The starting design is a nanobody of 114 residues, modelled against a four helix bundle protein from an unclassified Luteitalea.

Target sequence: MLRTLGMGIVRTYQDLEVWQTSIELAVDITRLANQLPQSELYALGLQLRRAAISVPSNIAEGYGRSTRPEYVRFLRIARGSNAEVSSLLIIATRLGYLSEARAARTRETNDRIAAMLTRLLQTLEGR

Starting nanobody: DVQLQESGGGLVQAGGSLRLSCAASGSVDDLFMMGWWRQAPGKEREFVARIILGIYAELADSVKGRFTISIDSAENTLALQMNRLKPEDTAVYYCFASDDDRYWGQGTQVTVSS

In silico complex, binder last:
Amino acid sequence: MLRTLGMGIVRTYQDLEVWQTSIELAVDITRLANQLPQSELYALGLQLRRAAISVPSNIAEGYGRSTRPEYVRFLRIARGSNAEVSSLLIIATRLGYLSEARAARTRETNDRIAAMLTRLLQTLEGR
Amino acid sequence: DVQLQESGGGLVQAGGSLRLSCAASGSVDDLFMMGWWRQAPGKEREFVARIILGIYAELADSVKGRFTISIDSAENTLALQMNRLKPEDTAVYYCFASDDDRYWGQGTQVTVSS
């Protein structure tokens, strides 16, 4: 039985749910960082933006690689940046820059990304 | 170690079709990626089409709409259906596969005459 893939549309990393969700989070965090006090713009704000942008960037980079270990390597970097976002959100919350509700929604999205990355890594590493 | 063997190349007139096949020594369902690259004389090897995890297919812009990539698990082969061939598609076509390592076939010549 011949199995045809692609369904007539080119599939790319942009079709990955984890990438799409991480882009949404990166945009949300960038807007959050722009609302921080001016003293944090190039401190906590910069760290937040860099960590959040790094997640989808490394997912895309891994997708462009041609072996399983290369893909795993970049997904692990993405997972590390995802964890950094979580830590920075806790800092921002304790400093009073985020309301409880705002922090919870952003954290929930970040946790979904973490879960997706973990599942993808388990699939790739268990093979 | 995976061994790859291409077949189906040849001479065809512009506008014609060819179907390339790549037989693998191990199960195609266990590989991370399979695909096709091509190399014209004097040029670097370039991407044509690939399948990742047996699910995600990607084709180069230059062949999109004309080429289709597929896996036949029963025959344990990767296929490339090439339609509406153009002289610029003339190249040696290499089968590629990977898991922890990369594997290349020896290539099959496709020549498209005007």

Each chain is numbered sequentially, with no antibody numbering scheme. All structures and binding effects described here are model predictions, and experiments might show otherwise.

The nanobody sits across the target's N-terminal region, its stretch from Tyr63 to Tyr71, and its C-terminal helix. In CDR1, Phe32 lies against target Ser66, Thr67, Arg68, Tyr71 and Leu124, while Asp29 pairs with target Arg3. CDR2 reaches target Leu5, Arg11, Leu16, Tyr63 and Leu124, and CDR3 runs along target residues 66 to 70. Framework residues add contacts near the target's N terminus. Every change below is made in the nanobody.

The first step is Leu31Phe, in CDR1, and the variant is predicted to perform on par with the starting design. Leu31 only grazes target Arg68, and the larger ring does little more, brushing Arg68 and Arg127. Elsewhere, the nanobody's Asp100 loses contact with target Pro69. The extra bulk seems to find no surface to cover, and the change is not kept.

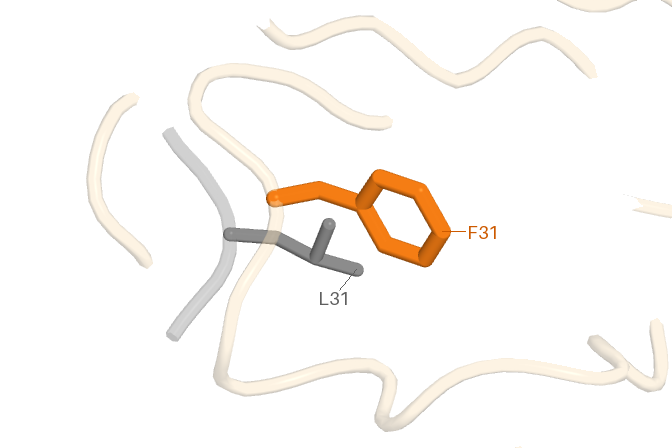
Leu31Phe, with no target residue near enough to draw; close-ups show the old side chain in gray, the new one in orange and target residues in blue. Dashes in these pictures mark polar contacts in a single prediction; the description keeps to bonds found in a majority of the models.

Asp29Leu, also in CDR1, is predicted to leave the nanobody a poorer binder than the starting design. Asp29 forms a salt bridge with target Arg3, which an uncharged leucine cannot do. The variant has no reliable placement on the target, so the lost charge pair is only a likely cause. Asp29 stays.

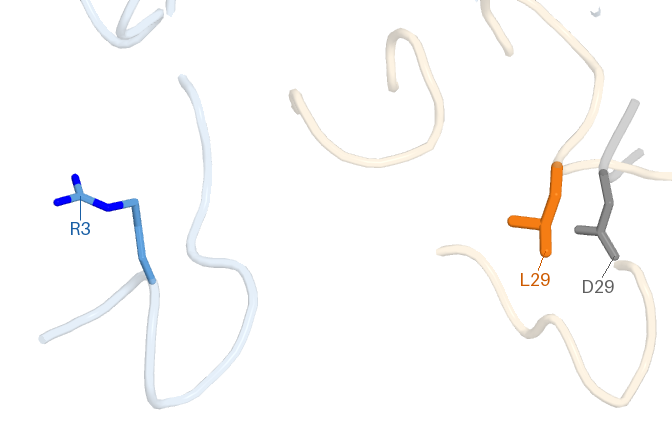
Asp29Leu beside target Arg3.

With Gly54Glu, in CDR2, predicted engagement of the target strengthens. The glycine hardly reaches target Arg3 and Leu5, whereas glutamate rests against Arg3 and forms salt bridges with Arg3 and Arg127. The nanobody also shifts: its Leu31 backbone gains a hydrogen bond to target Arg68, its Ile55 settles onto target Leu120 and Leu124, and its Ile52 leaves target Tyr63. Both the charge pairs and the new seating may contribute, and this becomes the best design so far.

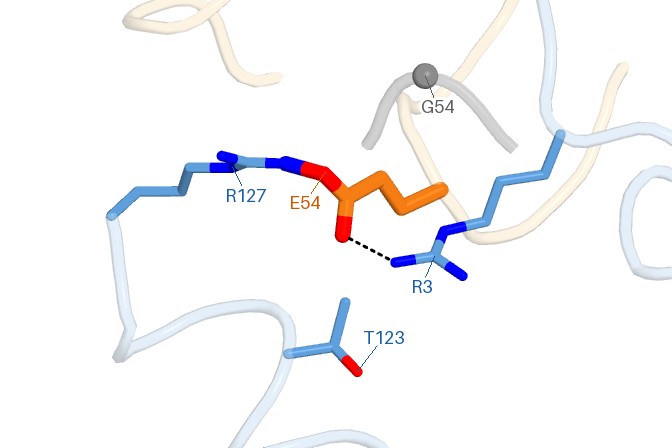
Gly54Glu with target Arg3, Thr123 and Arg127, the old nanobody superposed on the new pose.

Met33Leu, in CDR1, appears highly detrimental to predicted binding. Met33 lies against target Ser66, and with leucine no convincing complex emerges. Both side chains are hydrophobic, so shape may be the issue: a slender, flexible methionine can fit where a branched leucine cannot. The methionine is retained.

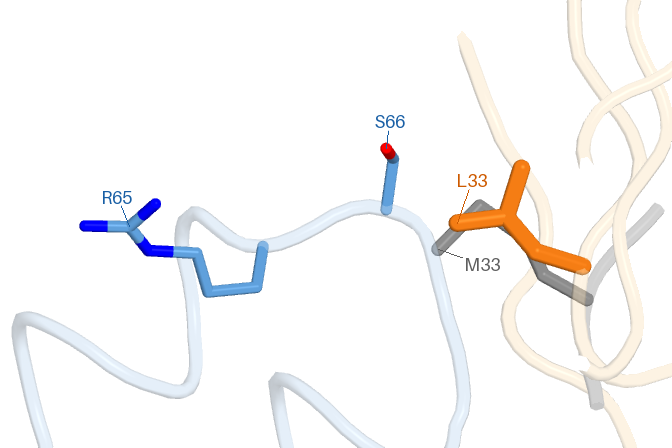
Met33Leu near target Arg65 and Ser66.

The next step looks at Asp30Phe, in CDR1, and the prediction is a large reduction in binding. Asp30 hydrogen bonds to target Arg68 through its backbone, a bond phenylalanine could in principle keep, yet the variant finds no dependable position. A bulky nonpolar ring may suit this arginine-rich neighbourhood poorly, or may disturb the loop. The change is dropped.

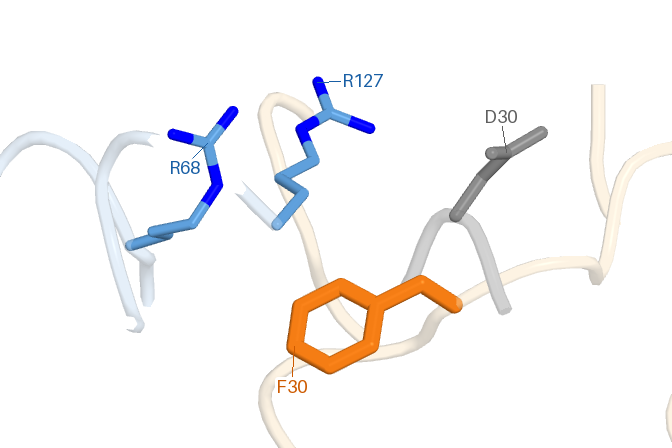
Asp30Phe near target Arg68 and Arg127.

The Glu54Arg/Asp100Glu variant, altered in CDR2 and CDR3, is predicted to perform better than the best design so far. Position 54 gives up its salt bridges to target Arg3 and Arg127 and puts a positive charge near target Arg68, which would ordinarily be unfavorable. Glu100 touches target Pro69 just as aspartate does, while the nanobody's Asp99 gains a salt bridge to Arg68. That bridge may offset the losses, but the contacts do not fully explain the gain, and neither change can be credited alone. Both are carried forward.

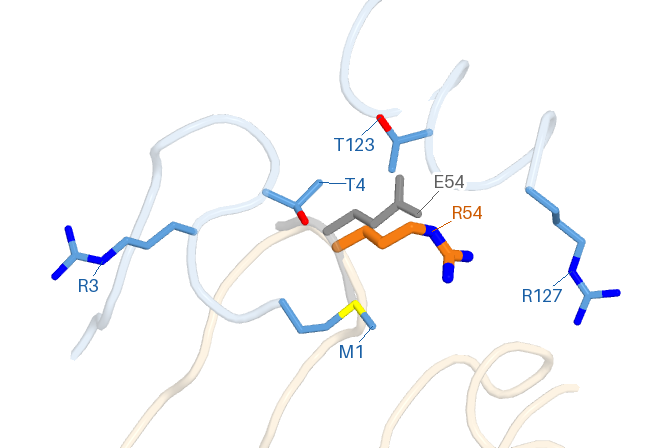
The Glu54Arg change with target Met1, Arg3, Thr4, Thr123 and Arg127.

Against this new best design, Arg54Glu/Asp99Asn is predicted to give a poorer binder. The restored glutamate escapes the like-charge pairing with target Arg68 but does not recover its earlier salt bridges, merely skimming Arg3, Thr4, Gly6 and Thr123. In CDR3, Asn99 keeps the backbone hydrogen bond to Arg68 but loses the salt bridges that Asp99 makes with target Arg68 and Arg127. Removing that charge is a plausible cause, although the two effects cannot be separated. Neither change is kept.

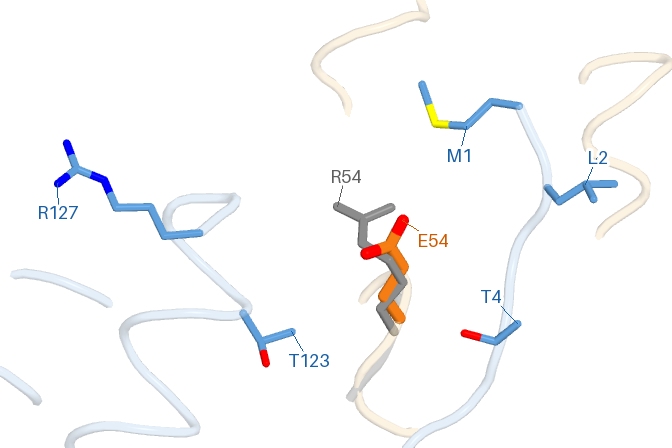
The Arg54Glu change with target Met1, Leu2, Thr4, Thr123 and Arg127.

Modelled engagement of the target wanes with Leu59Ala, in CDR2. Leu59 rests on target Ile9 and makes a backbone hydrogen bond with Val10, while alanine holds no lasting contact. The nanobody's Tyr56 also loses target Met7, and its Ala57 loses a backbone bond to target Gly8. The leucine probably helps hold this target loop along CDR2, and it remains.

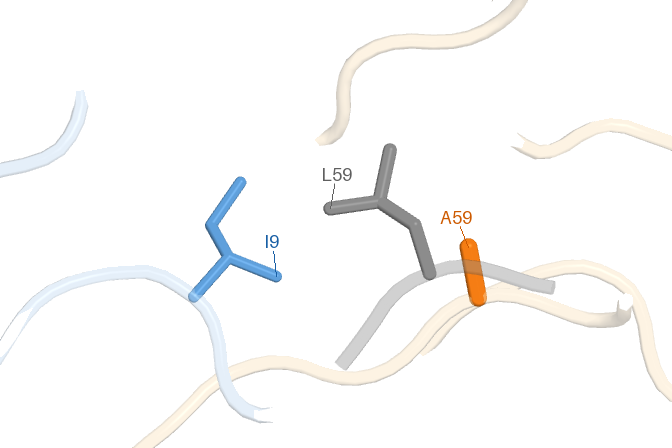
Leu59Ala beside target Ile9.

Phe32Trp, in CDR1, appears severely detrimental to binding in the model. Phe32 is surrounded by target Ser66, Thr67, Arg68, Tyr71 and Leu124, and the tryptophan variant cannot be placed with any certainty. The site seems closely matched to a phenyl ring, with little room for a larger one. The change is discarded.

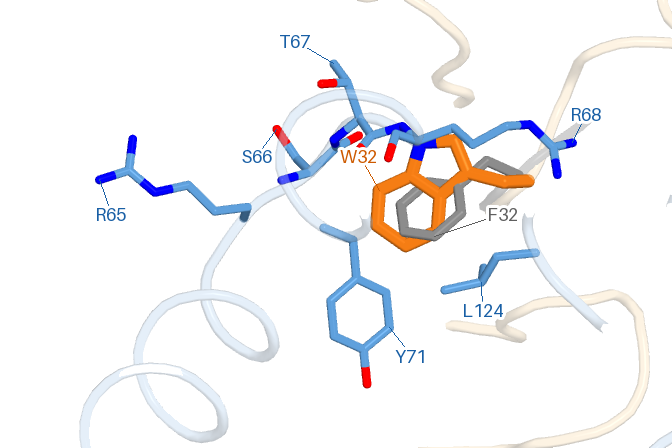
Phe32Trp, superposed on the earlier design's pose, with target Arg65, Ser66, Thr67, Arg68, Tyr71 and Leu124.

For Arg50Leu/Arg54Leu, both in CDR2, the prediction is sharply reduced binding. Arg50 donates a hydrogen bond to the backbone of target Tyr63, which a leucine side chain cannot supply, whereas Arg54 sits near the like charge of target Arg68. No trustworthy complex results. The lost hydrogen bond is the more obvious suspect, but it is not tested alone, and both arginines stay.

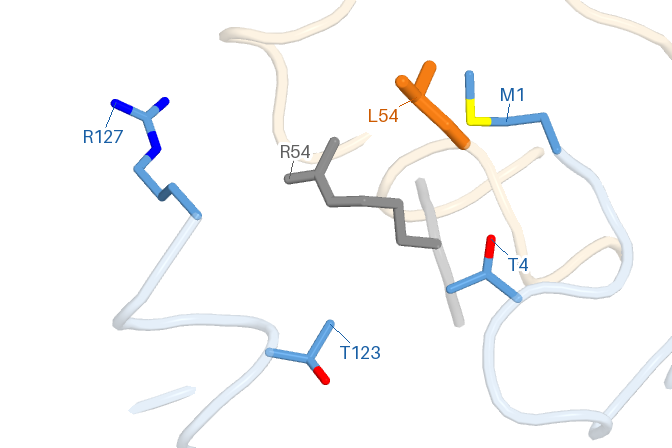
The Arg54Leu change, superposed on the earlier design's pose, with target Met1, Thr4, Thr123 and Arg127.

The Arg102Asn variant, changed in CDR3, is predicted to perform far worse than the best design so far. Arg102 hydrogen bonds to target Ser66, lies along Thr67 and forms a salt bridge with Glu70. Asparagine, short and neutral, only brushes Ser66 and Thr67. Both reach and positive charge seem to matter, so the arginine is retained.

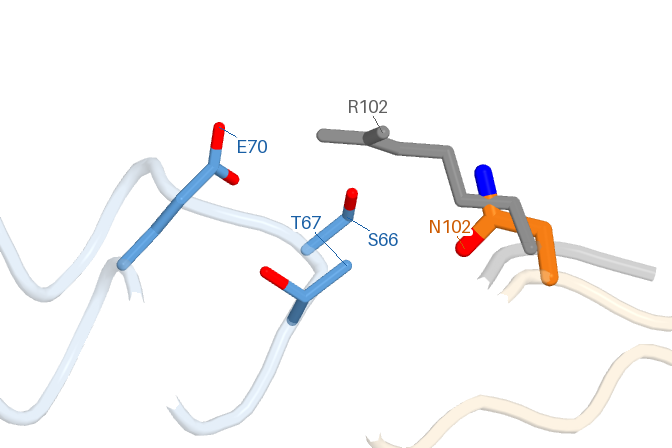
Arg102Asn with target Ser66, Thr67 and Glu70.

Arg54Gly/Glu58Lys, in CDR2, is predicted to leave the nanobody a much poorer binder. Glu58 lies against target Val10, Arg11 and Tyr63 and hydrogen bonds to Tyr63. Lysine would reverse the charge beside Arg11, while glycine removes the side chain near target Arg68. The variant has no well-defined pose. Since the starting design docks with glycine at 54, suspicion falls on Lys58, though this is an inference. The pair is set aside.

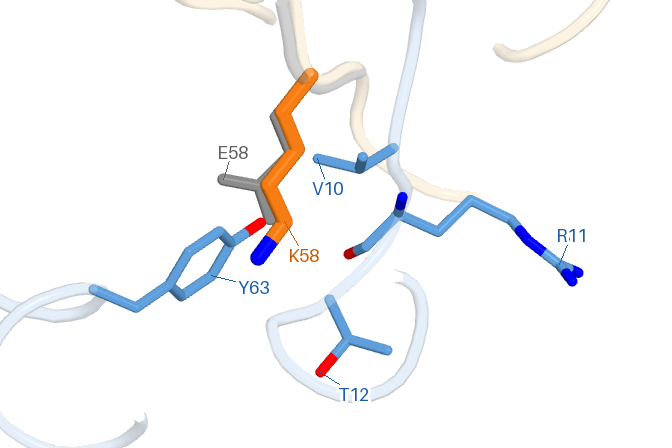
The Glu58Lys change, superposed on the earlier design's pose, with target Val10, Arg11, Thr12 and Tyr63.

With Asp30Leu, in CDR1, predicted engagement falls steeply. The backbone hydrogen bond from Asp30 to target Arg68 again gives way to an uncertain placement. As leucine fares like phenylalanine, the difficulty probably lies in exchanging a small acidic residue for a hydrophobic one, rather than in the ring itself. Asp30 is kept.

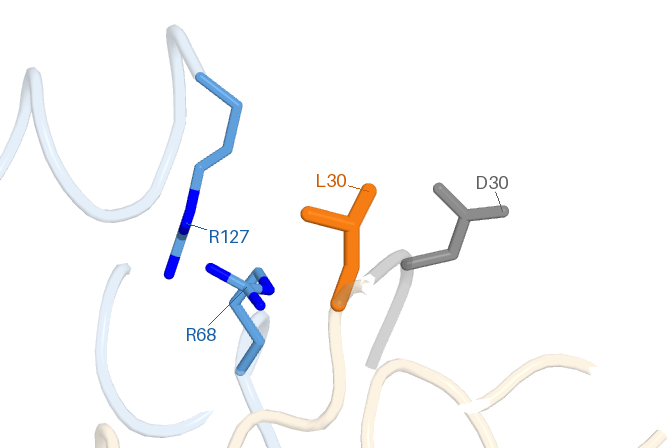
Asp30Leu near target Arg68 and Arg127.

Ile55Leu, in CDR2, appears beneficial to predicted binding. Isoleucine covers Leu120, Thr123 and Leu124 on the target's C-terminal helix, and leucine keeps these contacts while also reaching target Met7. Moving the branch point one carbon outward seems to fit this largely hydrophobic patch better without adding size. The variant becomes the best design so far.

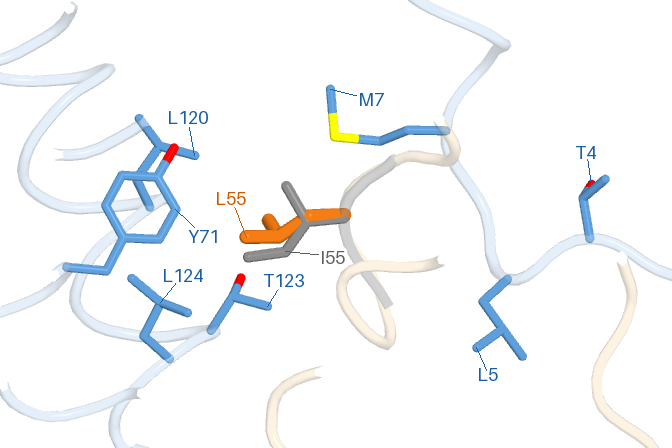
Ile55Leu among target Thr4, Leu5, Met7, Tyr71, Leu120, Thr123 and Leu124.

Ser98Glu, in CDR3, is predicted to reduce binding greatly. The serine hydroxyl hydrogen bonds to the backbone of target Ser66, and with glutamate no credible docking is found. A longer, charged side chain probably cannot reproduce so close a contact, and it might also be repelled by target Glu70. Ser98 remains.

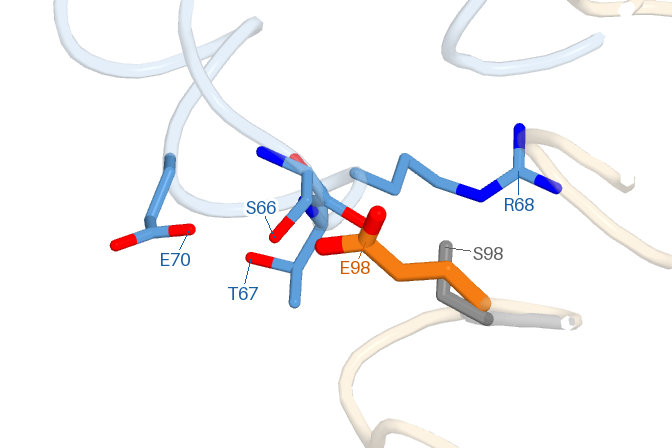
Ser98Glu, superposed on the earlier design's pose, with target Ser66, Thr67, Arg68 and Glu70.

The Phe32Met variant is predicted to perform far worse than the best design so far. Methionine replaces the CDR1 ring that spans target Ser66 to Arg68, Tyr71 and Leu124, and the nanobody no longer settles reliably. Taken with the tryptophan result, this suggests that the site needs the size and flat shape of phenylalanine, beyond hydrophobicity alone. The change is not adopted.

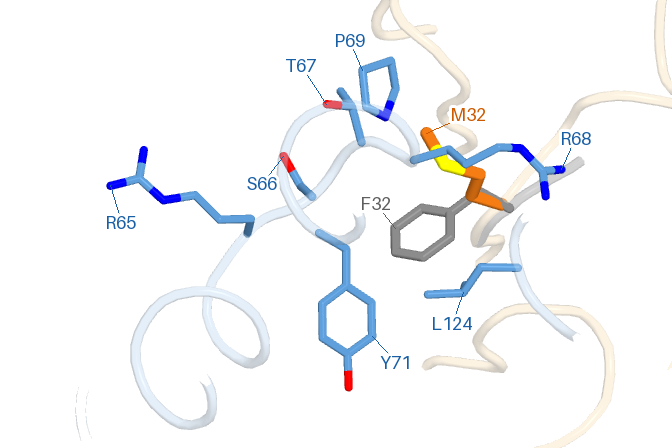
Phe32Met, superposed on the earlier design's pose, with target Arg65, Ser66, Thr67, Arg68, Pro69, Tyr71 and Leu124.

Asp30Ser/Leu59Tyr, in CDR1 and CDR2, is predicted to yield a poorer binder. Ser30 preserves the backbone hydrogen bond to target Arg68, and Tyr59 rests on target Ile9 as leucine does, so the contacts do not account for the decline. The missing negative charge or the bulkier ring could be responsible. Neither change is kept.

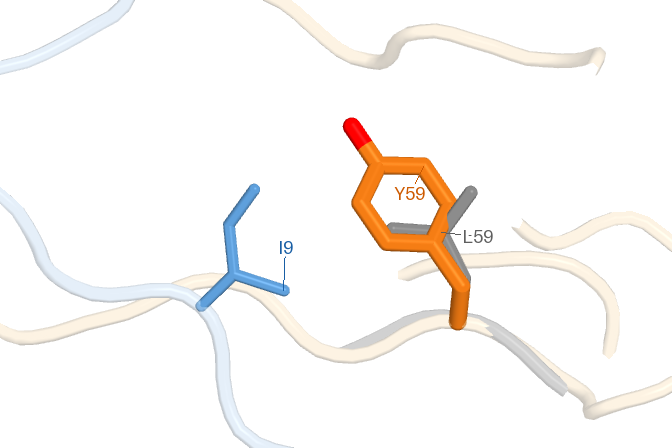
The Leu59Tyr change beside target Ile9.

The best design overall is therefore the one reached with Ile55Leu, which differs from the start by Gly54Arg/Ile55Leu/Asp100Glu. It is predicted to bind far better than the starting design, although its modelled interface is only moderately certain.

Final nanobody: DVQLQESGGGLVQAGGSLRLSCAASGSVDDLFMMGWWRQAPGKEREFVARIILRLYAELADSVKGRFTISIDSAENTLALQMNRLKPEDTAVYYCFASDEDRYWGQGTQVTVSS

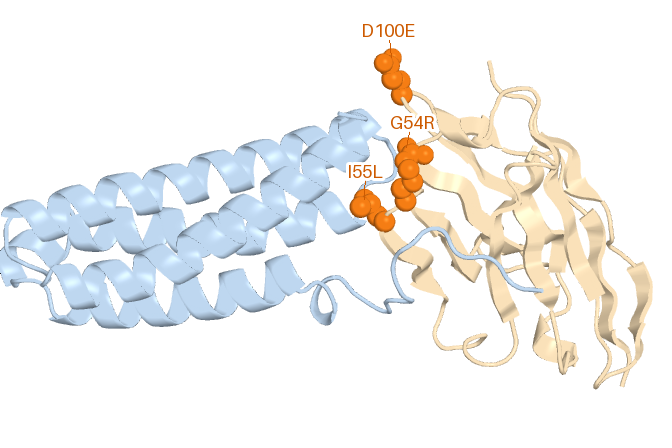
The whole final complex, with the target in pale blue, the nanobody in pale orange and side chains that differ from the start as orange spheres.

The predictions favor a binder that closely grips the target's stretch from Tyr63 to Tyr71. On the nanobody, this means phenylalanine at 32, a flexible methionine at 33, a small hydrogen-bonding serine at 98, and a long, positive arginine at 102 to reach target Glu70. Aspartate is preferred at 30, near target Arg68. Paired changes also support, less directly, Arg50 for the backbone of target Tyr63, Glu58 beside target Arg11 and Tyr63, and Asp99 opposite target Arg68.

The target's nonpolar surfaces favor leucine at 55, between Met7 and the C-terminal helix, and at 59, against Ile9. The nanobody's Arg54 and Glu100 are supported only as a pair, so they establish no general preference for positive charge at 54. The predictions argue against hydrophobic replacements for the aspartates at 29 and 30, a larger ring or a flexible chain at 32, leucine at 33, glutamate at 98, and shorter side chains at 59 or 102.